A tyrosine on a short loop between two strands marks this site on human protein UXT. The strands carry aromatic and leucine side chains, and a neighboring helix adds several charged ones.

Target sequence: MATPPKRRAVEATGEKVLRYETFISDVLQRDLRKVLDHRDKVYEQLAKYLQLRNVIERLQEAKHSELYMQVDLGCNFFVDTVVPDTSRIYVALGYGFFLELTLAEALKFIDRKSSLLTELSNSLTKDSMNIKAHIHMLLEGLRELQGLQNFPEKPHH

Starting design, a 63-residue minibinder: SRAEFLRRAAEEVAELAVRTGRLPRVRFVPDDDDDDETEAEAQRLERAFYALVRRLIRERRAQ

Predicted starting complex, target first:
């Protein structure tokens, strides 16, 4: 009865190095890419909400300016045209659903969604930093393992 | 999933409705209107959405 001897010498260390390198490249780098890709999508959505916010603010300014100009131009003529805030827009919820809001309601909705997206982006940034720290720890450990195998002799040919 | 989307969106609309005191109108606009089965499903989802939103509003006001 003979059991093969276990590999505990230089081959075992070489196998550890390969396992660490494979884990870094196949798992940690992949996970990091997924987190950063998700954050990029969050940034894209946030930019769309900020652009929409700017459009809505310009629409409100145009209406307030128009109302103000009507009052100013009627020095002794007062036009009874108080324009109520009846303008409505549709804000996409997703999957073909739209929410009908007044301009004031739309600004409140956008500000809340923007705040939630900002918090999500901060969380994703924290996740990416944790993965990068894990990669750096493993890379430091690899350098120590490779340092223990200093000066292998190369064949002369 | 549509069920998970509907639940999340209903929470957002219910919260807005409680803050503003107004239940906003929700409209569904299908991308493709040459499939009657898709429109029937969309109407069903719209009704379920309103039912869920009204339920959530009642729950928030009762608490």

All structures and binding outcomes here are computed, and none is measured. Mutations are always in the binder, and every residue named with a number above 63 belongs to the target.

At the start, the binder's first helix reaches from the target's loop tyrosine, Tyr95, across to Arg112 and Lys113. Binder residues Arg25, Arg27 and Val29 form backbone hydrogen bonds with target Glu100, Phe98 and Gly96. Each design is built on the current lead, initially the starting design.

## Design 1

The mutations are Leu16→Phe, Asp35→Gly and Leu45→Met. Leu16, in the first helix, rests against target Leu101 and Phe109. Loop residue Asp35 has no lasting contact, and Leu45, in the second helix, grazes target Phe97.

In this variant, the predicted bond with the target is stronger than in the starting design, and it becomes the current lead. Phe16 keeps both partners and adds Glu105, while Met45 settles against Phe97. Fuller packing is a likely reason, though the three effects cannot be separated.

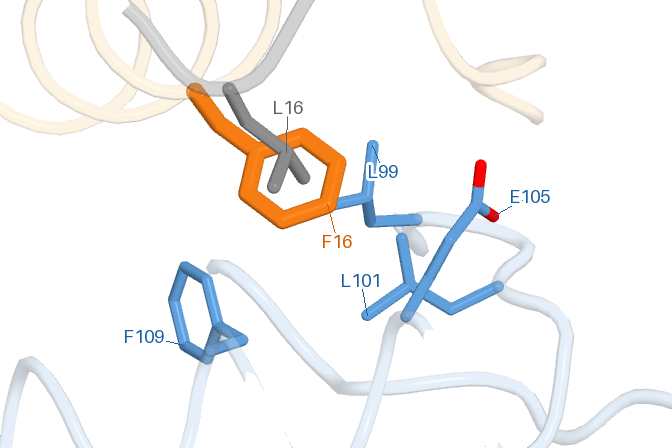
Leu16→Phe with target Leu99, Leu101, Glu105 and Phe109, showing the old side chain in gray, the new one in orange and target residues in blue. The close-ups each come from a single predicted structure, whose polar contacts are dashed; only those that persist from model to model count as bonds in the text.

## Design 2

Arg2→Met changes a first-helix residue lying against target Tyr95. Arg25→His changes a loop residue that both touches target Glu100 and bonds to its backbone.

Predicted binding is essentially unaffected, and the current lead stays. Met2 still meets Tyr95, and His25 keeps the hydrogen bond but not the packing. A bond made through the backbone may leave some freedom in the side chain.

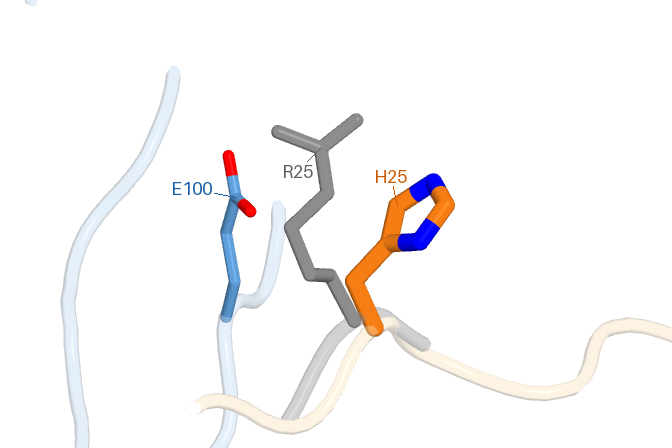
Arg25→His beside target Glu100.

## Design 3

Glu15→Val comes with Pro24→Trp. Glu15, in the first helix, forms a salt bridge with target Arg112, and the loop residue Pro24 sits against target Leu99 and Leu101.

Assessed against the target, the pair brings a large loss in predicted affinity and is dropped. The binder can no longer be placed reliably, so its new contacts are unknown. Tryptophan may be too bulky for the proline's space, and valine cannot form a salt bridge; either could be responsible.

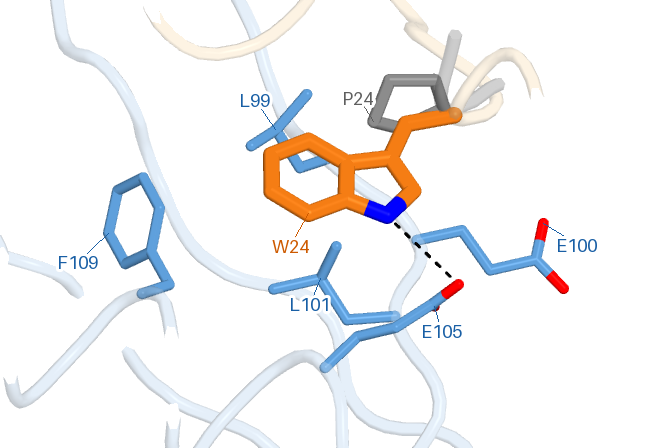
Pro24→Trp with target Leu99, Glu100, Leu101, Glu105 and Phe109.

## Design 4

Arg27→Val is a single mutation in the binder's strand. Besides its backbone bond to target Phe98, Arg27 lies along target Tyr90 and hydrogen-bonds to it.

In the Val27 variant, the modelled bond with the target is slightly stronger, making it the current lead. The Tyr90 contacts go, the backbone bond stays, and binder Arg25 gains a salt bridge with Glu100. That bridge, or valine's preference for strands, may account for the small gain.

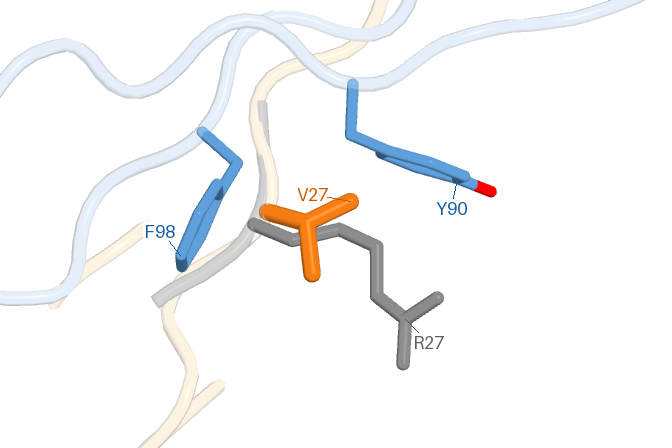
Arg27→Val with target Tyr90 and Phe98.

## Design 5

Glu12→Val replaces the first-helix residue that forms a salt bridge with target Lys113. Val27→Tyr replaces one whose only contact is the backbone bond to Phe98.

With these two mutations, predicted binding suffers, and neither is kept. Val12 meets target Cys75, Phe77 and Phe109, while Tyr27 touches Tyr90 and Glu100 and hydrogen-bonds to the latter. However, the bridges to Lys113 and Glu100 disappear, and binder Phe16 leaves Phe109. The added packing apparently does not repay those losses.

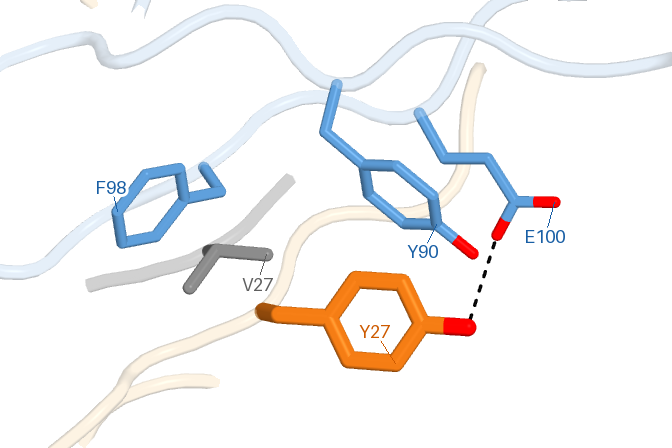
Val27→Tyr with target Tyr90, Phe98 and Glu100.

## Design 6

Ala9→Ile enlarges a first-helix residue that only brushes target Leu93.

The result against the target is a loss in computed affinity, so the current lead stands. Ile9 does reach Leu93, but the same helix loses the contacts of Leu6 with target Tyr95, Val13 with Leu99 and Glu15 with Arg112. A branched hydrophobic side chain here may shift the helix out of its seat.

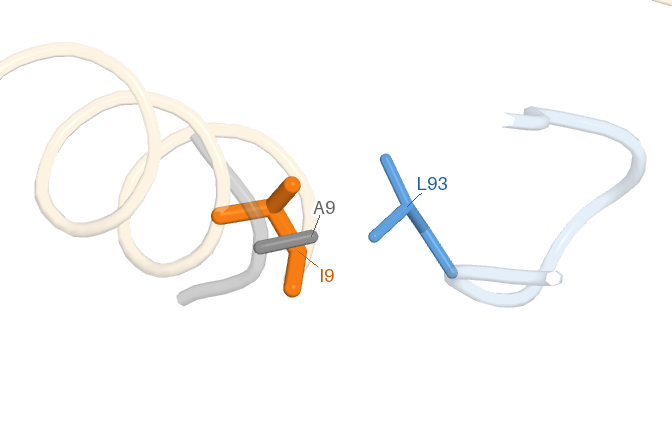
Ala9→Ile beside target Leu93.

## Design 7

Phe16→Leu and Val27→Arg restore two starting residues. Phe16 covers target Leu101, Glu105 and Phe109, and Val27 bonds to the backbone of Phe98.

In this variant, the predicted bond is probably weaker than in the current lead, which is retained. Arg27 returns to Tyr90, but Leu16 only skims Leu99 and Leu101, and nearby binder residues Arg19, Arg22 and Pro24 each lose some packing. Leucine may underfill the patch, although undoing Val27 could also contribute.

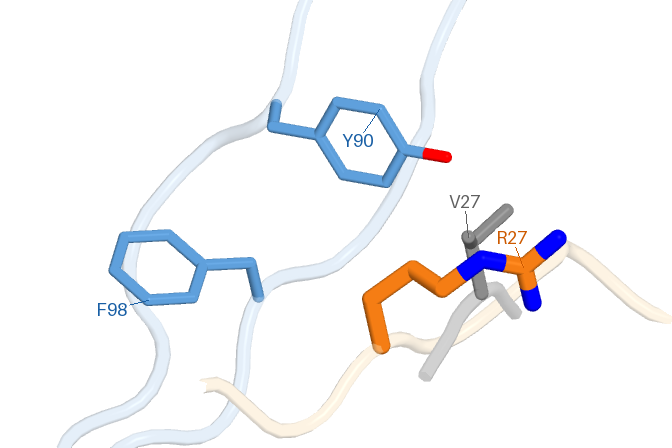
Val27→Arg with target Tyr90 and Phe98.

## Design 8

Arg2→Ile is paired with Glu46→Tyr. Arg2 leans on target Tyr95, and Glu46, in the second helix, just reaches target Phe97.

Binding is predicted to suffer, and the pair is set aside. Ile2 holds on to Tyr95 and Tyr46 lies against Phe97, but packing is lost between binder Leu6 and Tyr95, Arg22 and Glu105, and Phe49 and Leu93. The new ring may crowd its neighbors, though its effect is not isolated.

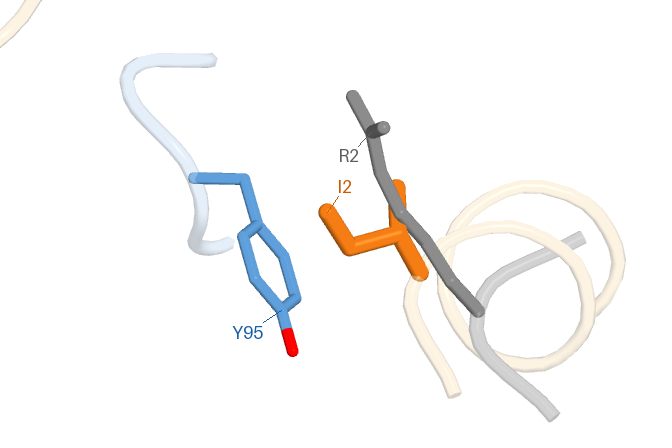
Arg2→Ile beside target Tyr95.

## Design 9

Phe49→Asn changes a second-helix residue that sits against target Leu93 and Phe97.

Evaluated against the target, Asn49 gives a large loss in predicted affinity and is discarded. No trustworthy bound arrangement emerges. A small polar amide cannot cover these hydrophobic residues as a phenyl ring does, and the ring may also support the binder's own fold.

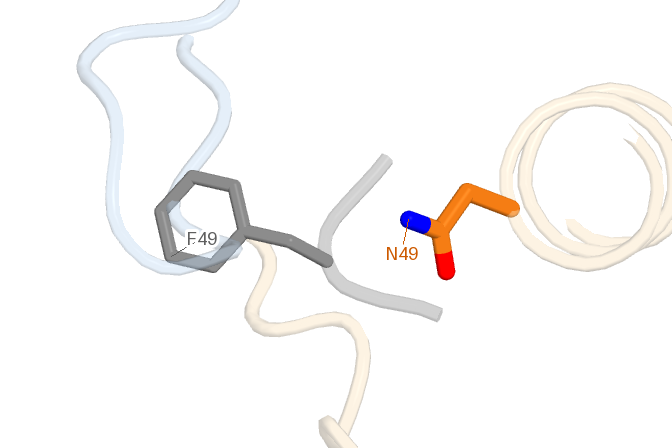
Phe49→Asn, with the old binder laid onto the new pose and no target residue near enough to draw.

## Design 10

Ala9→Glu comes with Val27→Arg. Ala9 makes marginal contact with target Leu93, and Val27 pairs with the backbone of Phe98.

In this variant, the computed bond with the target is stronger, and it takes over as the current lead. Glu9 forms a salt bridge with Lys113 in place of binder Glu12, and Arg27 again rests on Tyr90. Only Glu9 distinguishes this sequence from design 1, which had already been overtaken, so the gain points to that residue. Unlike isoleucine, glutamate offers the nearby lysine a complementary charge, which likely explains the difference.

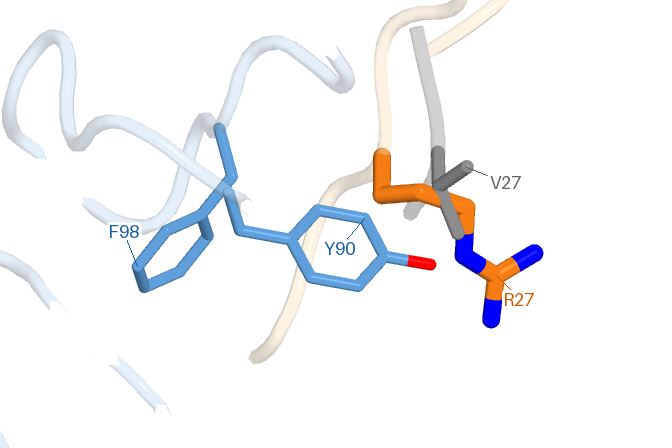
Val27→Arg beside target Tyr90 and Phe98.

## Design 11

The mutations are Ser1→Gly at the chain's start, Leu6→Ile in the first helix and Asp36→Glu in the second. Only Leu6 has persistent target contacts, with Tyr95 and Phe97.

Modelled binding is about the same, and none of the three is carried forward. Ile6 keeps only Phe97, while Gly1 and Glu36 stay out of the interface. Binder Phe5 and Val13 lose Leu93, a cost perhaps offset by salt bridges from Glu12 to Lys113 and Arg25 to Glu100.

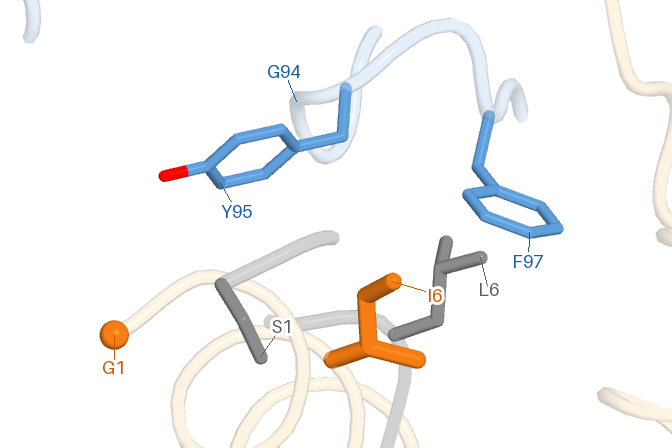
Leu6→Ile and Ser1→Gly with target Gly94, Tyr95 and Phe97.

## Design 12

Arg2→Met and Glu46→Phe replace, respectively, a residue resting on target Tyr95 and one at the fringe of Phe97.

Set against the target, this variant shows a loss in predicted affinity and is not kept. Met2 retains Tyr95, and Phe46 still only grazes Phe97, while binder Leu6 and Val13 lose Tyr95 and Leu93. Met2 is tolerated in design 2, so suspicion falls on the ring at position 46, though the contacts offer no clear cause.

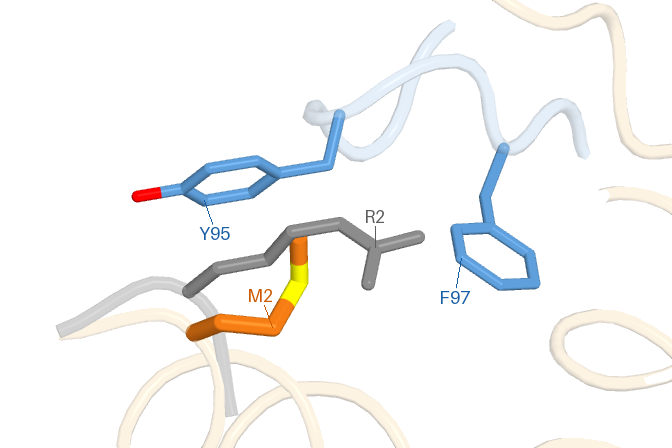
Arg2→Met with target Tyr95 and Phe97.

## Design 13

Val29→Tyr joins Glu46→Ile. Val29, in the loop after the binder's strand, bonds to the backbone of target Gly96 and touches Phe98. Glu46 brushes Phe97.

Predicted binding is effectively unchanged, as is the current lead. Tyr29 makes the same contacts as valine, and Ile46 remains peripheral. Neither side chain seems to find useful new surface.

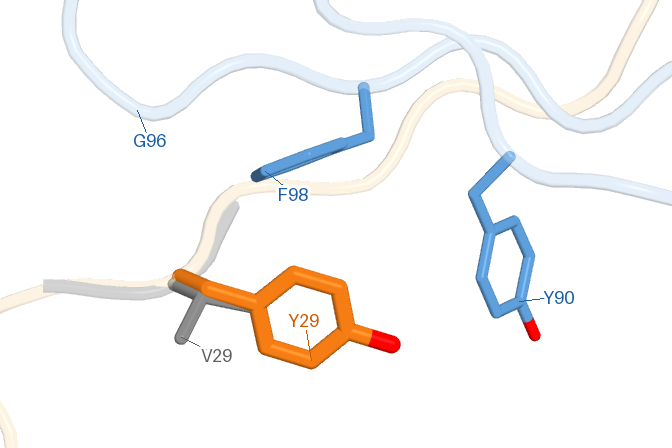
Val29→Tyr with target Tyr90, Gly96 and Phe98.

## Design 14

Phe16→Leu is combined with Arg27→Ile. Phe16 spans target Leu101, Glu105 and Phe109, while Arg27 touches Tyr90 and bonds to the backbone of Phe98.

In this variant, the expected bond with the target is weaker than in the current lead, which stays. Ile27 preserves the arginine's contacts and adds packing with Phe98. Leu16 scarcely reaches Leu101 and Glu105, binder Arg22 loses its bridge to Glu105, and Pro24 leaves Leu101. The losses cluster near position 16, making it the likelier cause.

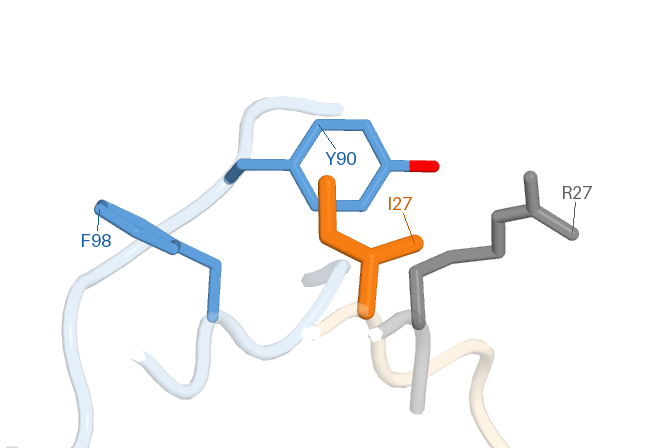
Arg27→Ile with target Tyr90 and Phe98.

## Design 15

Phe16→Leu and Met45→Leu reverse two mutations from design 1. Phe16 contacts target Leu101, Glu105 and Phe109, and Met45 lies against Phe97.

With both leucines back, computed binding suffers, and the design is dropped. Leu16 keeps only Glu105, and Leu45 has little contact with Phe97. Both hydrophobic patches are less well covered, which plausibly explains the decline.

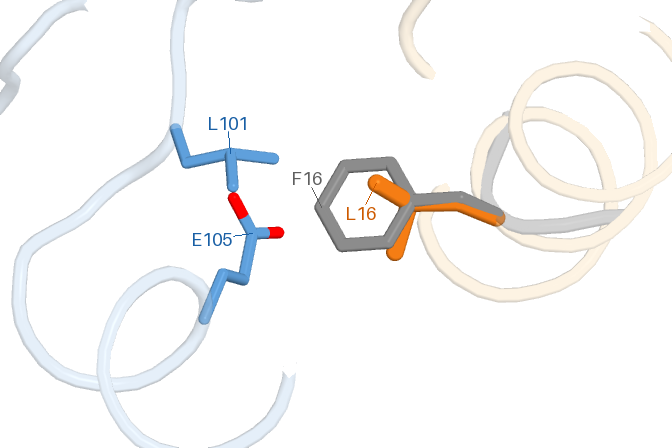
Phe16→Leu with target Leu101 and Glu105, the old binder laid onto the new pose.

## Design 16

Arg27→Ile now comes with Met45→Arg. Arg27 meets target Tyr90 and the backbone of Phe98, and Met45 meets Phe97.

Against the target, there is no clear change in predicted affinity, so the current lead holds. Ile27 keeps both contacts, while Arg45 only skims Phe97. This suggests that the methionine's packing is dispensable, and that the declines in designs 14 and 15 owe more to their shared Phe16→Leu.

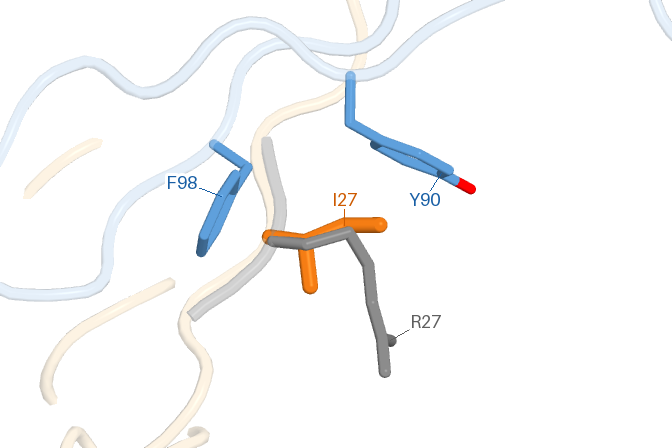
Arg27→Ile beside target Tyr90 and Phe98.

## Design 17

Phe28→Val shrinks a strand residue lying over target Gly96 and Phe97.

In the Val28 variant, the modelled bond is about as strong as in the current lead, and the mutation is not adopted. Val28 retains Phe97 but not Gly96. Elsewhere, some packing with Leu93 and Tyr95 goes, while binder Arg25 gains a bridge to Glu100. Valine suits a strand and may cover enough of Phe97 to stand in for the ring.

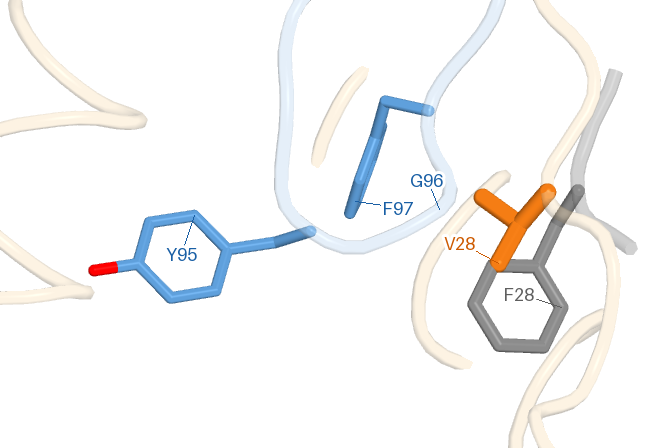
Phe28→Val with target Tyr95, Gly96 and Phe97.

## Design 18

Val13→Leu accompanies Glu46→Gln. Val13, in the first helix, touches target Leu93 and Leu99, and Glu46 lies at the edge of Phe97.

Predicted binding hardly moves, and the current lead remains. Leu13 keeps only Leu99, and Gln46 has no lasting contact. Binder Phe16 loses Leu101 and Phe109, while Glu12 and Arg25 gain bridges to Lys113 and Glu100, so charge pairing may compensate for lost packing.

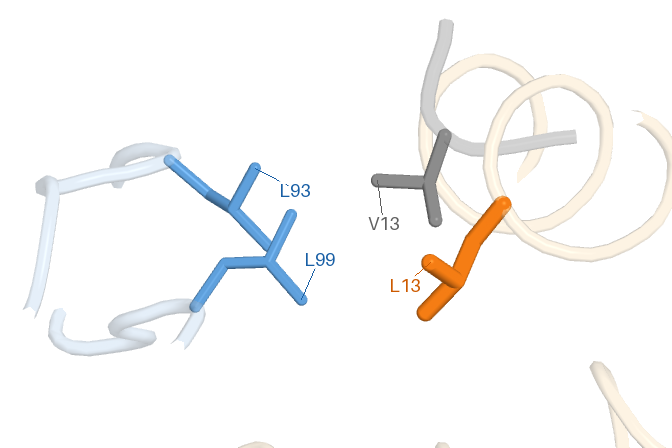
Val13→Leu with target Leu93 and Leu99.

## Design 19

Ala3→Glu and Thr20→Ile sit at opposite ends of the first helix. Neither original residue touches the target consistently.

Assessed against the target, the pair gives a gain in predicted affinity, and both are kept. Ile20 rests against Glu105, while Glu3 stays outside the interface. Binder Glu12 regains its bridge to Lys113 and reaches Leu116, and Phe5 meets Gly94. Isoleucine may extend the packed surface, and glutamate near the helix's start may stabilize it, but their shares are unresolved.

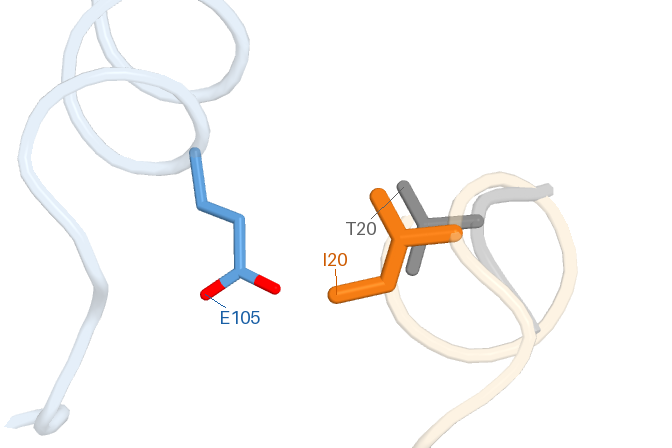
Thr20→Ile beside target Glu105.

## The resulting binder

Design 19 is the best overall: SREEFLRREAEEVAEFAVRIGRLPRVRFVPDDDDGDETEAEAQRMERAFYALVRRLIRERRAQ

It carries Ala3→Glu, Ala9→Glu, Leu16→Phe, Thr20→Ile, Asp35→Gly and Leu45→Met. Its predicted binding is far better than that of the starting design, with moderate confidence in the modelled interface.

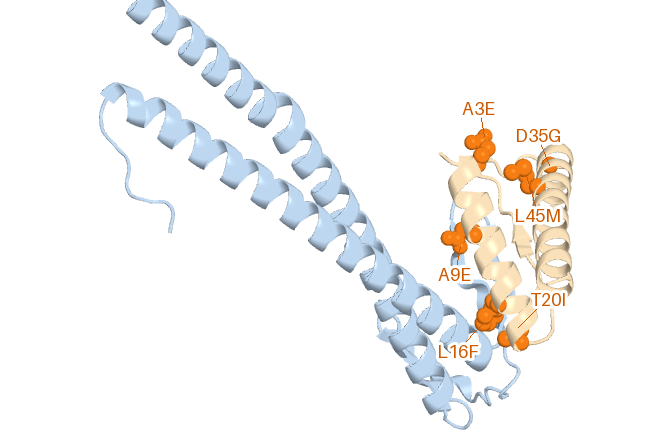
The whole final complex, with the target pale blue, the binder pale orange and side chains that differ from the start as orange spheres.

## What UXT wants from a binder

The predictions favor aromatic cover of two hydrophobic patches: binder Phe49 over target Leu93 and Phe97, and Phe16 over target Leu101 and Phe109. They also favor acidic residues facing the target's basic helix, with Glu9 and Glu12 at Lys113 and Glu15 at Arg112; the evidence is most direct for Glu9. Ile20, beside target Glu105, is favored in combination with Glu3.

Binder positions 25, 27 and 29 hold the target's strand edge through backbone bonds that survive varied side chains. Valine can replace Phe28, and position 45 appears tolerant.

The predictions disfavor asparagine at position 49 and isoleucine at position 9, each tested alone. On evidence from combined mutations only, they also argue against leucine at 16, aromatic rings at 46, tryptophan in place of Pro24, and trading Glu12 or Glu15 for valine. New hydrophobic contacts bring no predicted gain in these designs when they come at the expense of established packing and salt bridges.